# Design review: a minibinder for a Bacteriovorax GNAT acetyltransferase

The binder covers a mixed surface on an acetyltransferase (GNAT) domain protein from Bacteriovorax sp. DB6_IX. Strands supply hydrophobic and aromatic side chains, a helix presents lysines and arginines, and loops add both charges and exposed backbone. The helical, 85-residue binder meets this surface through helices 2, 3 and 4 and its C-terminal tail.

Target sequence: MLLRRFLESDLEDICEMESDFEVMKSTGPAKTFTYEESQKRLDKIIRYKSSNDIYGYWALVDSELDKVVAWFMLIPIEEEYPEIGFMVNRKFWKKGLAFKGIEKILEKAKEEKVSRIVARVNRENLASIKTLEKAEFKIQKENEKIFFFVIETLIA

Starting binder: SEEEEEIEELAEELAELMMEAYEEGVEDEELLEELYEYAEELSDTVSDDVLDRIFRKAREAVEEVGDEELYVIYLSVFQYVYGSQ

Backbone model:
């Protein structure tokens, strides 16, 4: 598995994920996207720029299939700490790919001296909660609807 | 600056739409769709750095209200625009 930036040629793989309601129902809007909407979203993903090169969007690619199997986001919510988000192509579920992608992002975060990463997860999204716990994220706070997870990446 | 005033205005407008959706209830699908369409239009119109600042200021406004359901509306709009879970 390789973690890289998105390319225009990834469109079909993005469409496959974003048109699948089982993948998309756990997102905040809980809706699928059309081909045209996915094209627009991919263009924005590719062109995303921030002051920190690690921020933005990452594709997890199966090198043997030359296929994007998972989508990752690392976007600053507050100036100090970025938020991680992810989704995995349903055909590749139950293979630990979300965890593998998170591990690769944590390695990059250590290299770039990003000290903390956060995640906001709906309490009903059990799969994401289990993945974050496996990656050693800890619940920092919670309310009736949301868990706020954090991981310290530079623990001495 | 003129840019910072514009960012403040856009962030305030976005937060006001979120509060309106909250007050009318999440069951008003037309109002929620309007909110998502407005947020998408922002993402098409401004640079990524400006968009990040708009969302940060809108989040601050929403957090000042302190209502958990309003925060969920903010998070749904954020996830719609940025594509996160």
């Amino acid at each position: 598995m390789l973690l890289r930036r998105f390319l225009e040629s990834d469109l079909e793989d993005i469409c496959e994920m974003e048109s699948d309601f089982e993948v998309m129902k756990s997102t905040g809007p809980a809706k699928t996207f059309t081909y045209e909407e996915s094209q627009k979203r991919l263009d924005k993903i590719i062109r995303y720029k921030s002051s920190n090169d690690i921020y933005g969007y990452w594709a997890l690619v199966d090198s043997e299939l030359d296929k994007v199997v998972a989508w990752f986001m690392l976007i600053p919510i507050e100036e100090e700490y970025p938020e991680i988000g992810f989704m995995v192509n349903r055909k590749f579920w139950k293979k630990g790919l979300a965890f593998k992608g998170i591990e690769k992002i944590l390695e990059k975060a250590k290299e770039e001296k990003v000290s903390r990463i956060v995640a906001r997860v709906n309490r009903e999204n059990l799969a994401s909660i289990k993945t974050l716990e496996k990656a050693e994220f800890k619940i920092q706070k919670e309310n009736e609807k949301i868990f706020f997870f954090v991981i310290e990446t530079l623990i001495a | 600056s003129e840019e910072e005033e514009e960012i403040e205005e856009l962030a305030e407008e976005l937060a006001e739409l979120m509060m309106e959706a909250y007050e009318e209830g999440v069951e008003d699908e037309e109002l929620l769709e309007e909110l998502y369409e407005y947020a998408e239009e922002l993402s098409d119109t401004v640079s990524d750095d400006v968009l990040d600042r708009i969302f940060r200021k809108a989040r601050e406004a929403v957090e000042e209200v302190g209502d958990e359901e309003l925060y969920v509306i903010y998070l749904s709009v954020f996830q719609y625009v940025y594509g996160s879970q």

All structures and binding effects here come from computation, not measurement. Each round alters the incumbent, the best design so far, and is compared with it.

## 1. S43E and Q79T

Scoring S43E with Q79T suggests poorer binding. Binder S43 hydrogen-bonds to target K44, and binder Q79 to the backbone of target G28. Glutamate could suit the lysine, but threonine may be too short to reach the backbone. The variant has no reliable pose to test either idea against.

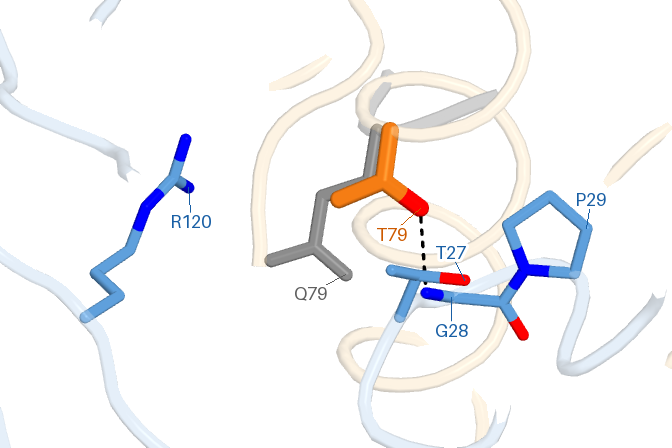
Q79T beside target T27, G28, P29 and R120, with the old side chain gray, the new one orange and target residues blue. Here and below, any dashes link polar atoms that lie close in one sampled model; the text counts only contacts that most of the models share.

## 2. S76Y, Q79I and Q85E

In this model, S76Y, Q79I and Q85E appear to leave the binder worse at binding. Binder S76 and Q79 both lie against target G28, while Q85 hydrogen-bonds to target S128 and the F86 backbone. Tyrosine may crowd the glycine, and isoleucine has no side-chain hydrogen bond to offer, though the variant's placement is uncertain.

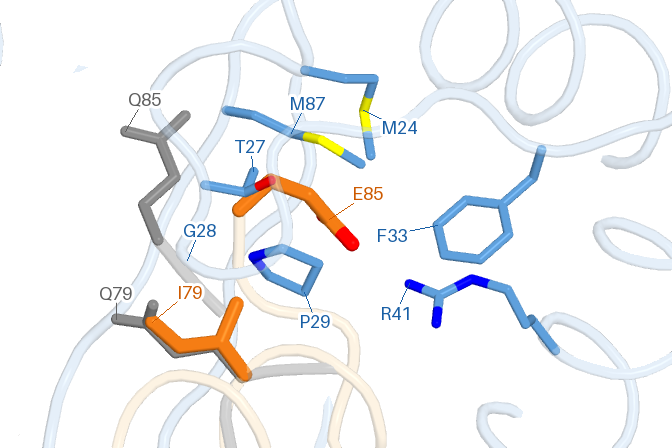
Q79I and Q85E, overlaid on the incumbent's pose, with target G28, P29, F33 and M87.

## 3. Y80N and S84E

The predicted effect of Y80N with S84E is harmful. In helix 4, Y80 rests on target P29 and K31, and S84 on target W71 and M73. No dependable pose emerges, but losing a ring and putting a charge beside nonpolar residues could each be costly.

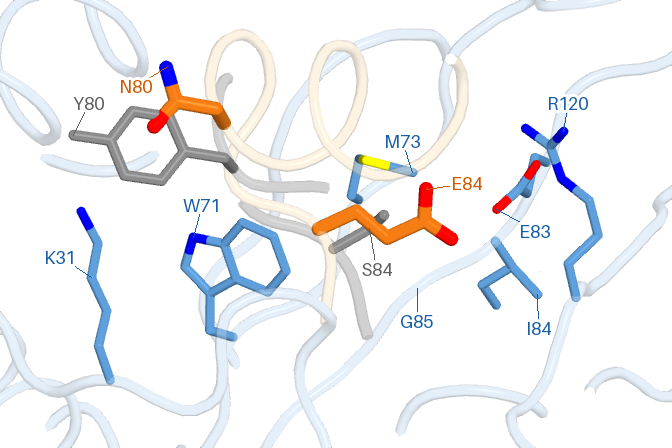
Y80N and S84E with target K31, W71, M73 and E83.

## 4. D52N, R56Y and Q85N

With D52N, R56Y and Q85N in place, the binder is expected to bind far better. In helix 3, N52 keeps the hydrogen bond to target Y48 and adds packing on target I77. Where R56 only grazed target I77 and E79, Y56 lies against I77 and E78. In the tail, N85 trades the glutamine's contacts for packing on target G85.

Elsewhere, binder E33 gains a salt bridge to target K31, binder Y36 meets target P29, and binder F78 meets target E83, while binder Q79 and S84 lose some packing. Better coverage of the hydrophobic I77 is a plausible reason for the gain, though no change is isolated. All three carry forward in the new incumbent.

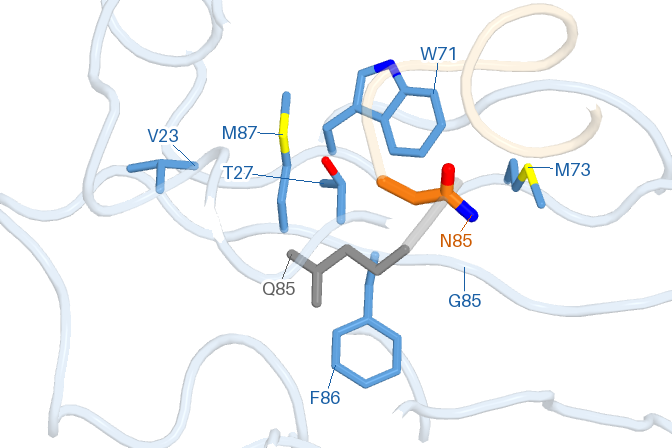
Q85N with target W71, M73, G85, F86 and M87.

## 5. L75S and N85L

Scoring L75S with N85L suggests much poorer binding. Binder L75 packs against target R120 and I146, and binder N85 against target G85. Serine would remove most of a nonpolar contact in the middle of helix 4, although the variant cannot be placed well enough to confirm this.

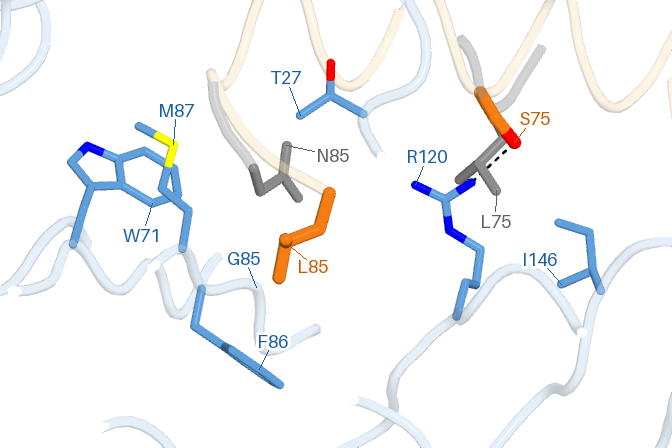
L75S and N85L with target G85, F86, R120 and I146.

## 6. Y56R and F78Y

In this model, Y56R and F78Y appear to weaken binding. Binder R56 still touches target E78 but leaves I77. Binder Y78 retains packing on target M73 and I77 and hydrogen-bonds to target E83, and binder Y74 gains a bond to target E78. However, binder D48 and N52 let go of target Y48, so the new polar contacts may come at the expense of helix 3's seating.

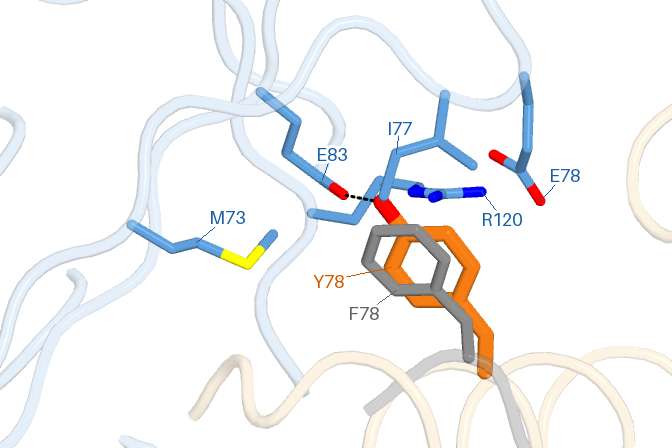
F78Y with target M73, I77, E78, E83 and R120.

## 7. Y36F, E68I and E69Y

Together, Y36F, E68I and E69Y are predicted to be very harmful. Binder Y36 rests on target P29. At the start of helix 4, E68 contacts target N143 and E144, and E69 forms a salt bridge with target K145. The changes strip a hydroxyl and rule out that bridge, but without a trustworthy pose the cause stays open.

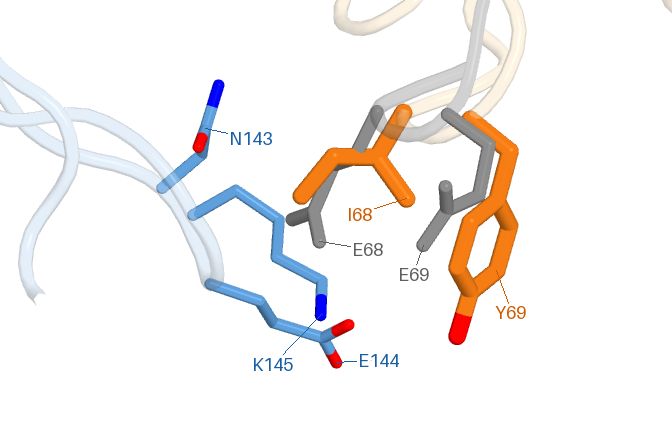
E68I and E69Y with target N143, E144 and K145.

## 8. N52L, R59Y and Q79V

With N52L, R59Y and Q79V, the modelled binder plausibly binds far worse. Binder N52 hydrogen-bonds to target Y48, R59 pairs with target E78, and Q79 bonds to the target's G28 backbone. Tyrosine would relieve R59's like-charge approach to target R120, but the set sacrifices these polar links, and no convincing pose results.

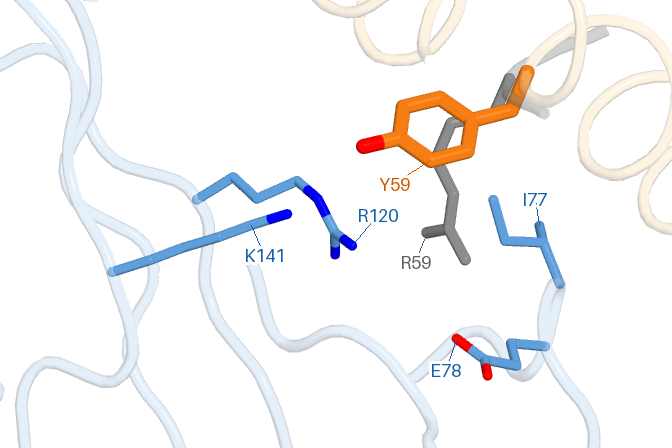
R59Y, overlaid on the incumbent's pose, with target I77, E78, R120 and K141.

## 9. D44E, E68Y and V72F

Scoring D44E, E68Y and V72F suggests much weaker binding. Binder D44 only brushes target K44 in this incumbent, whereas binder E68 and V72 sit against the target's N143–K145 loop. Two aromatic rings may be too bulky there; the variant's pose is too uncertain to tell.

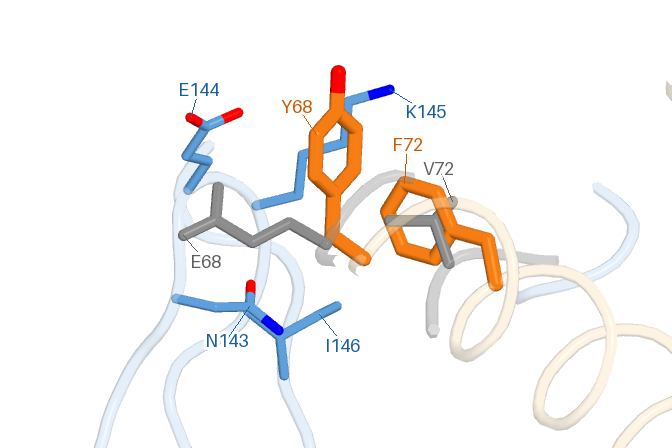
E68Y and V72F with target N143, E144, K145 and I146.

## 10. E68D, S84L and N85K

In this model, E68D, S84L and N85K appear to leave binding far worse. Binder D68 adds a hydrogen bond to target N143 but remains near the like-charged E144. Binder L84 touches target M24 as well as M87, and K85 shifts from target G85 to F33. Binder N52 loses its bond to target Y48, and binder Y80 leaves target K31. These exchanges do not clearly explain so large a drop.

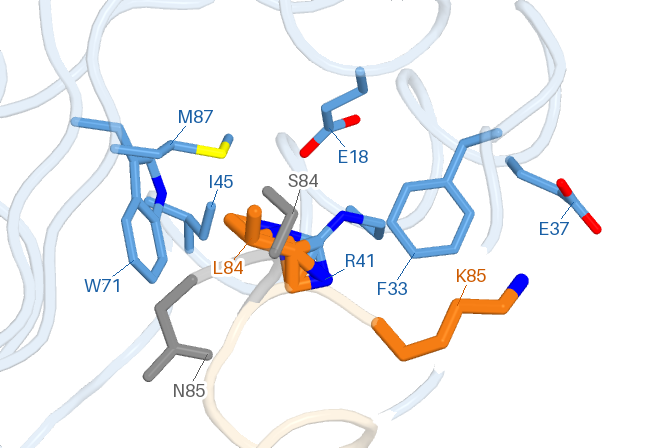
S84L and N85K with target F33, R41, W71 and M87.

## 11. N52Y and Y56H

The computed effect of N52Y with Y56H is strongly harmful. Binder Y52 gives up target Y48 to pack along P76–E78 and hydrogen-bond to that loop's backbone, while H56 scarcely reaches target I77. In helix 4, Y71 loses packing on target R120, and F78 on target M73 and E83. A richer contact on the loop seems to come with poorer seating on the strands.

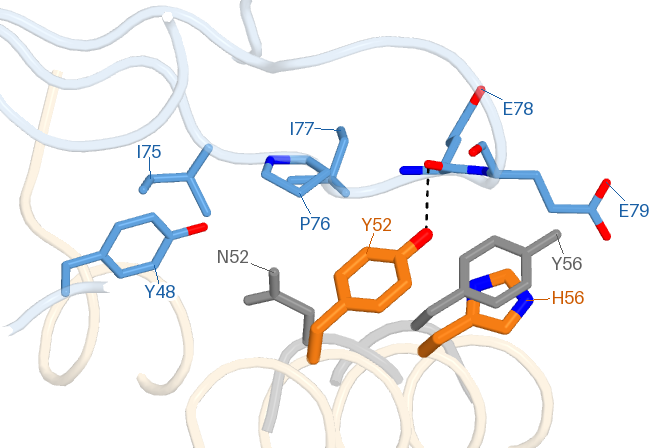
N52Y and Y56H with target Y48, P76, I77, E78 and E79.

## 12. E68Q, E69Y and S76V

With E68Q, E69Y and S76V, the binder is expected to bind much worse. Glutamine would remove the repulsion between binder position 68 and target E144. But tyrosine cannot keep E69's salt bridge to target K145, nor valine the S76 hydroxyl's bond to the target's G28 backbone. The model settles on no pose.

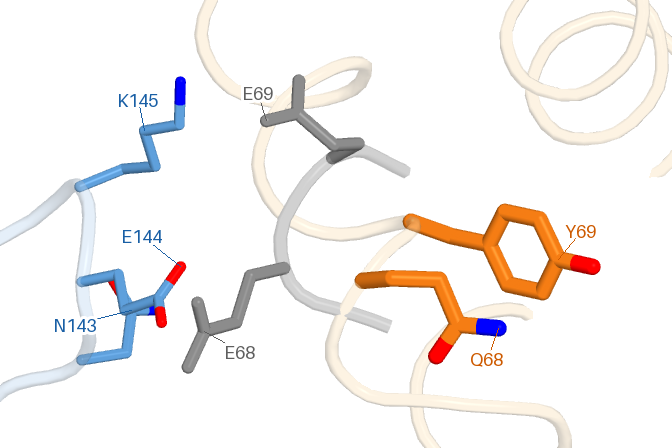
E68Q and E69Y, overlaid on the incumbent's pose, with target N143, E144 and K145.

## 13. D44E, Y82R and G83A

Scoring D44E, Y82R and G83A suggests far poorer binding. Binder Y82 lies on target I75 and I77, and its backbone bonds to target Y57. Binder G83 skims target R41 and W71, while D44 is marginal. Arginine seems a poor partner for isoleucines, and an added methyl may crowd the helix end, but the variant's position is unresolved.

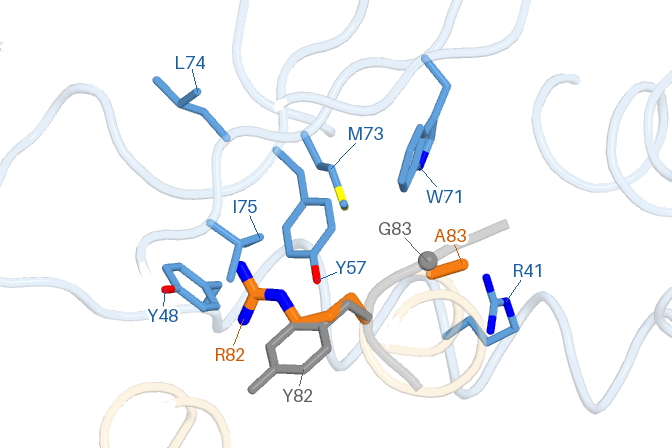
Y82R and G83A, overlaid on the incumbent's pose, with target R41, Y57, W71 and I75.

## 14. E33M, Y56W and E68M

In this model, E33M, Y56W and E68M appear to weaken binding greatly. The methionines forfeit binder E33's salt bridge to target K31 and any side-chain bond from E68 to the target's E144 backbone. Tryptophan may fit target I77 and E78 less well than tyrosine, though no credible pose is available.

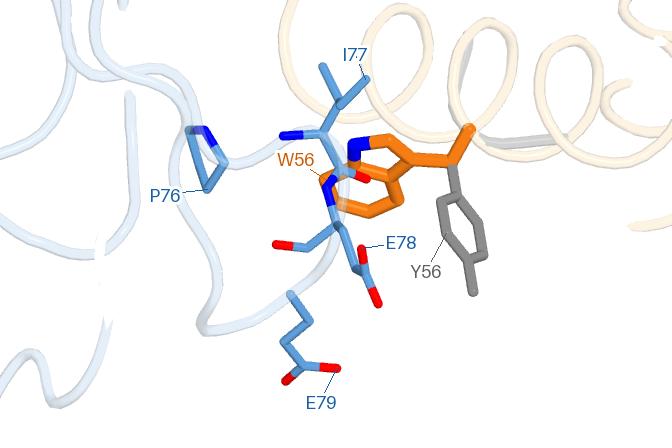
Y56W, overlaid on the incumbent's pose, with target P76, I77, E78 and E79.

## 15. E33N and Y56R

E33N with Y56R is predicted to harm binding. Binder N33 finds no stable replacement for the salt bridge to target K31, and R56 again touches target E78 without covering I77. Both rounds restoring this arginine lose ground, which supports, without proving, a role for the tyrosine ring.

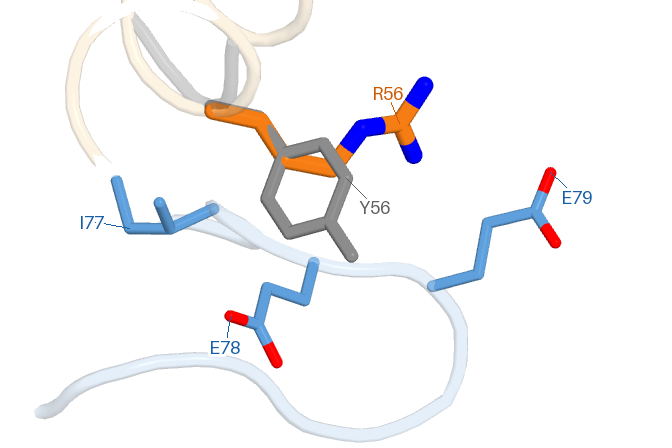
Y56R with target I77, E78 and E79.

## 16. E33N and E68A

With E33N and E68A in place, the modelled binder plausibly binds better. Binder N33 now hydrogen-bonds to target K31, and binder Y36 gains packing on the same lysine. Binder A68 gives up the bond to the target's E144 backbone but escapes that residue's negative charge and sits against target N143 and K145. Binder N85 leaves target G85.

Removing repulsion with a small side chain may be what helps. Larger neutral residues at 68 all appear in losing variants, though always alongside other changes, and alanine is not tested alone either. Both changes carry forward in the new incumbent.

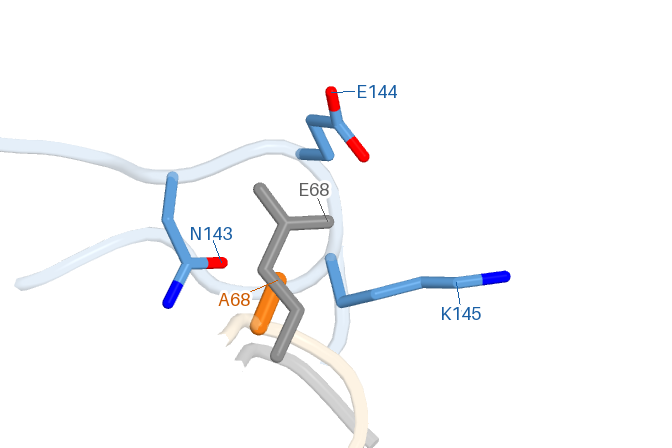
E68A with target N143, E144 and K145.

## 17. Y80T and V81I

Scoring Y80T with V81I suggests much poorer binding. Binder Y80 now spans target P29, K31 and F33, whereas V81 hardly meets target R41. The variant lacks a secure pose, but threonine is unlikely to cover what the ring does.

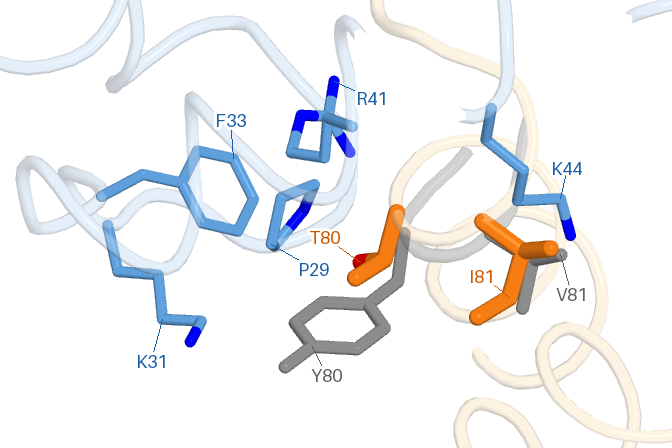
Y80T and V81I with target P29, K31, F33 and R41.

## 18. V72H, F78M and Y80Q

In this model, V72H, F78M and Y80Q appear to leave binding far worse. Binder V72 packs on target K145 and I146, F78 on target M73, I77 and E83, and Y80 on the target's P29–F33 loop. Replacing two rings with flexible chains and a valine with a polar residue probably erodes this packing, though the variant cannot be positioned reliably.

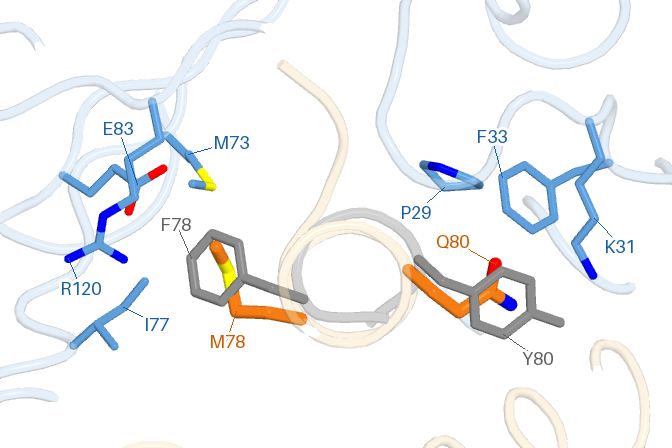
F78M and Y80Q with target P29, K31, F33, M73, I77 and E83.

## What the predictions favor

The best design overall comes from round 16 and carries E33N, D52N, R56Y, E68A and Q85N. It has a confidently modelled interface and is predicted to bind far better than the start.

Final binder: SEEEEEIEELAEELAELMMEAYEEGVEDEELLNELYEYAEELSDTVSDDVLNRIFYKAREAVEEVGDAELYVIYLSVFQYVYGSN

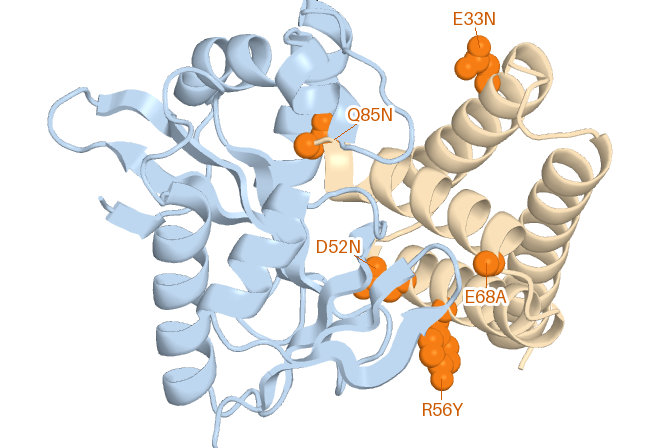
The final complex, with the target pale blue, the binder pale orange and side chains that differ from the start as orange spheres.

Every round combines changes, so preferences at single positions are inferences. The predictions favor aromatic and aliphatic packing along binder helix 4: Y71 and L75 on target R120, V72 on target K145 and I146, F78 on target M73 and I77, Y80 on target P29, K31 and F33, and Y82 on target I75 and I77. From helix 3, they favor N52 and Y56, a compact amide and a tyrosine ring, also covering target I77.

Polar partners surround this packing. Binder D44 and E69 offer acids to target K40, K44 and K145, and binder R59 offers a positive charge to target E78. Binder N33 and S43 hydrogen-bond to target K31 and K44, while binder D48 and Q79 bond to the backbone at target K49 and G28. Beside target E144, small, neutral alanine is the favored choice at binder position 68.

The predictions argue against removing the helix 4 rings, swapping the polar side chains at 76 and 79 for bulkier or branched ones, and crowding the target's N143–K145 loop. They also disfavor new local contacts that come with lost packing elsewhere.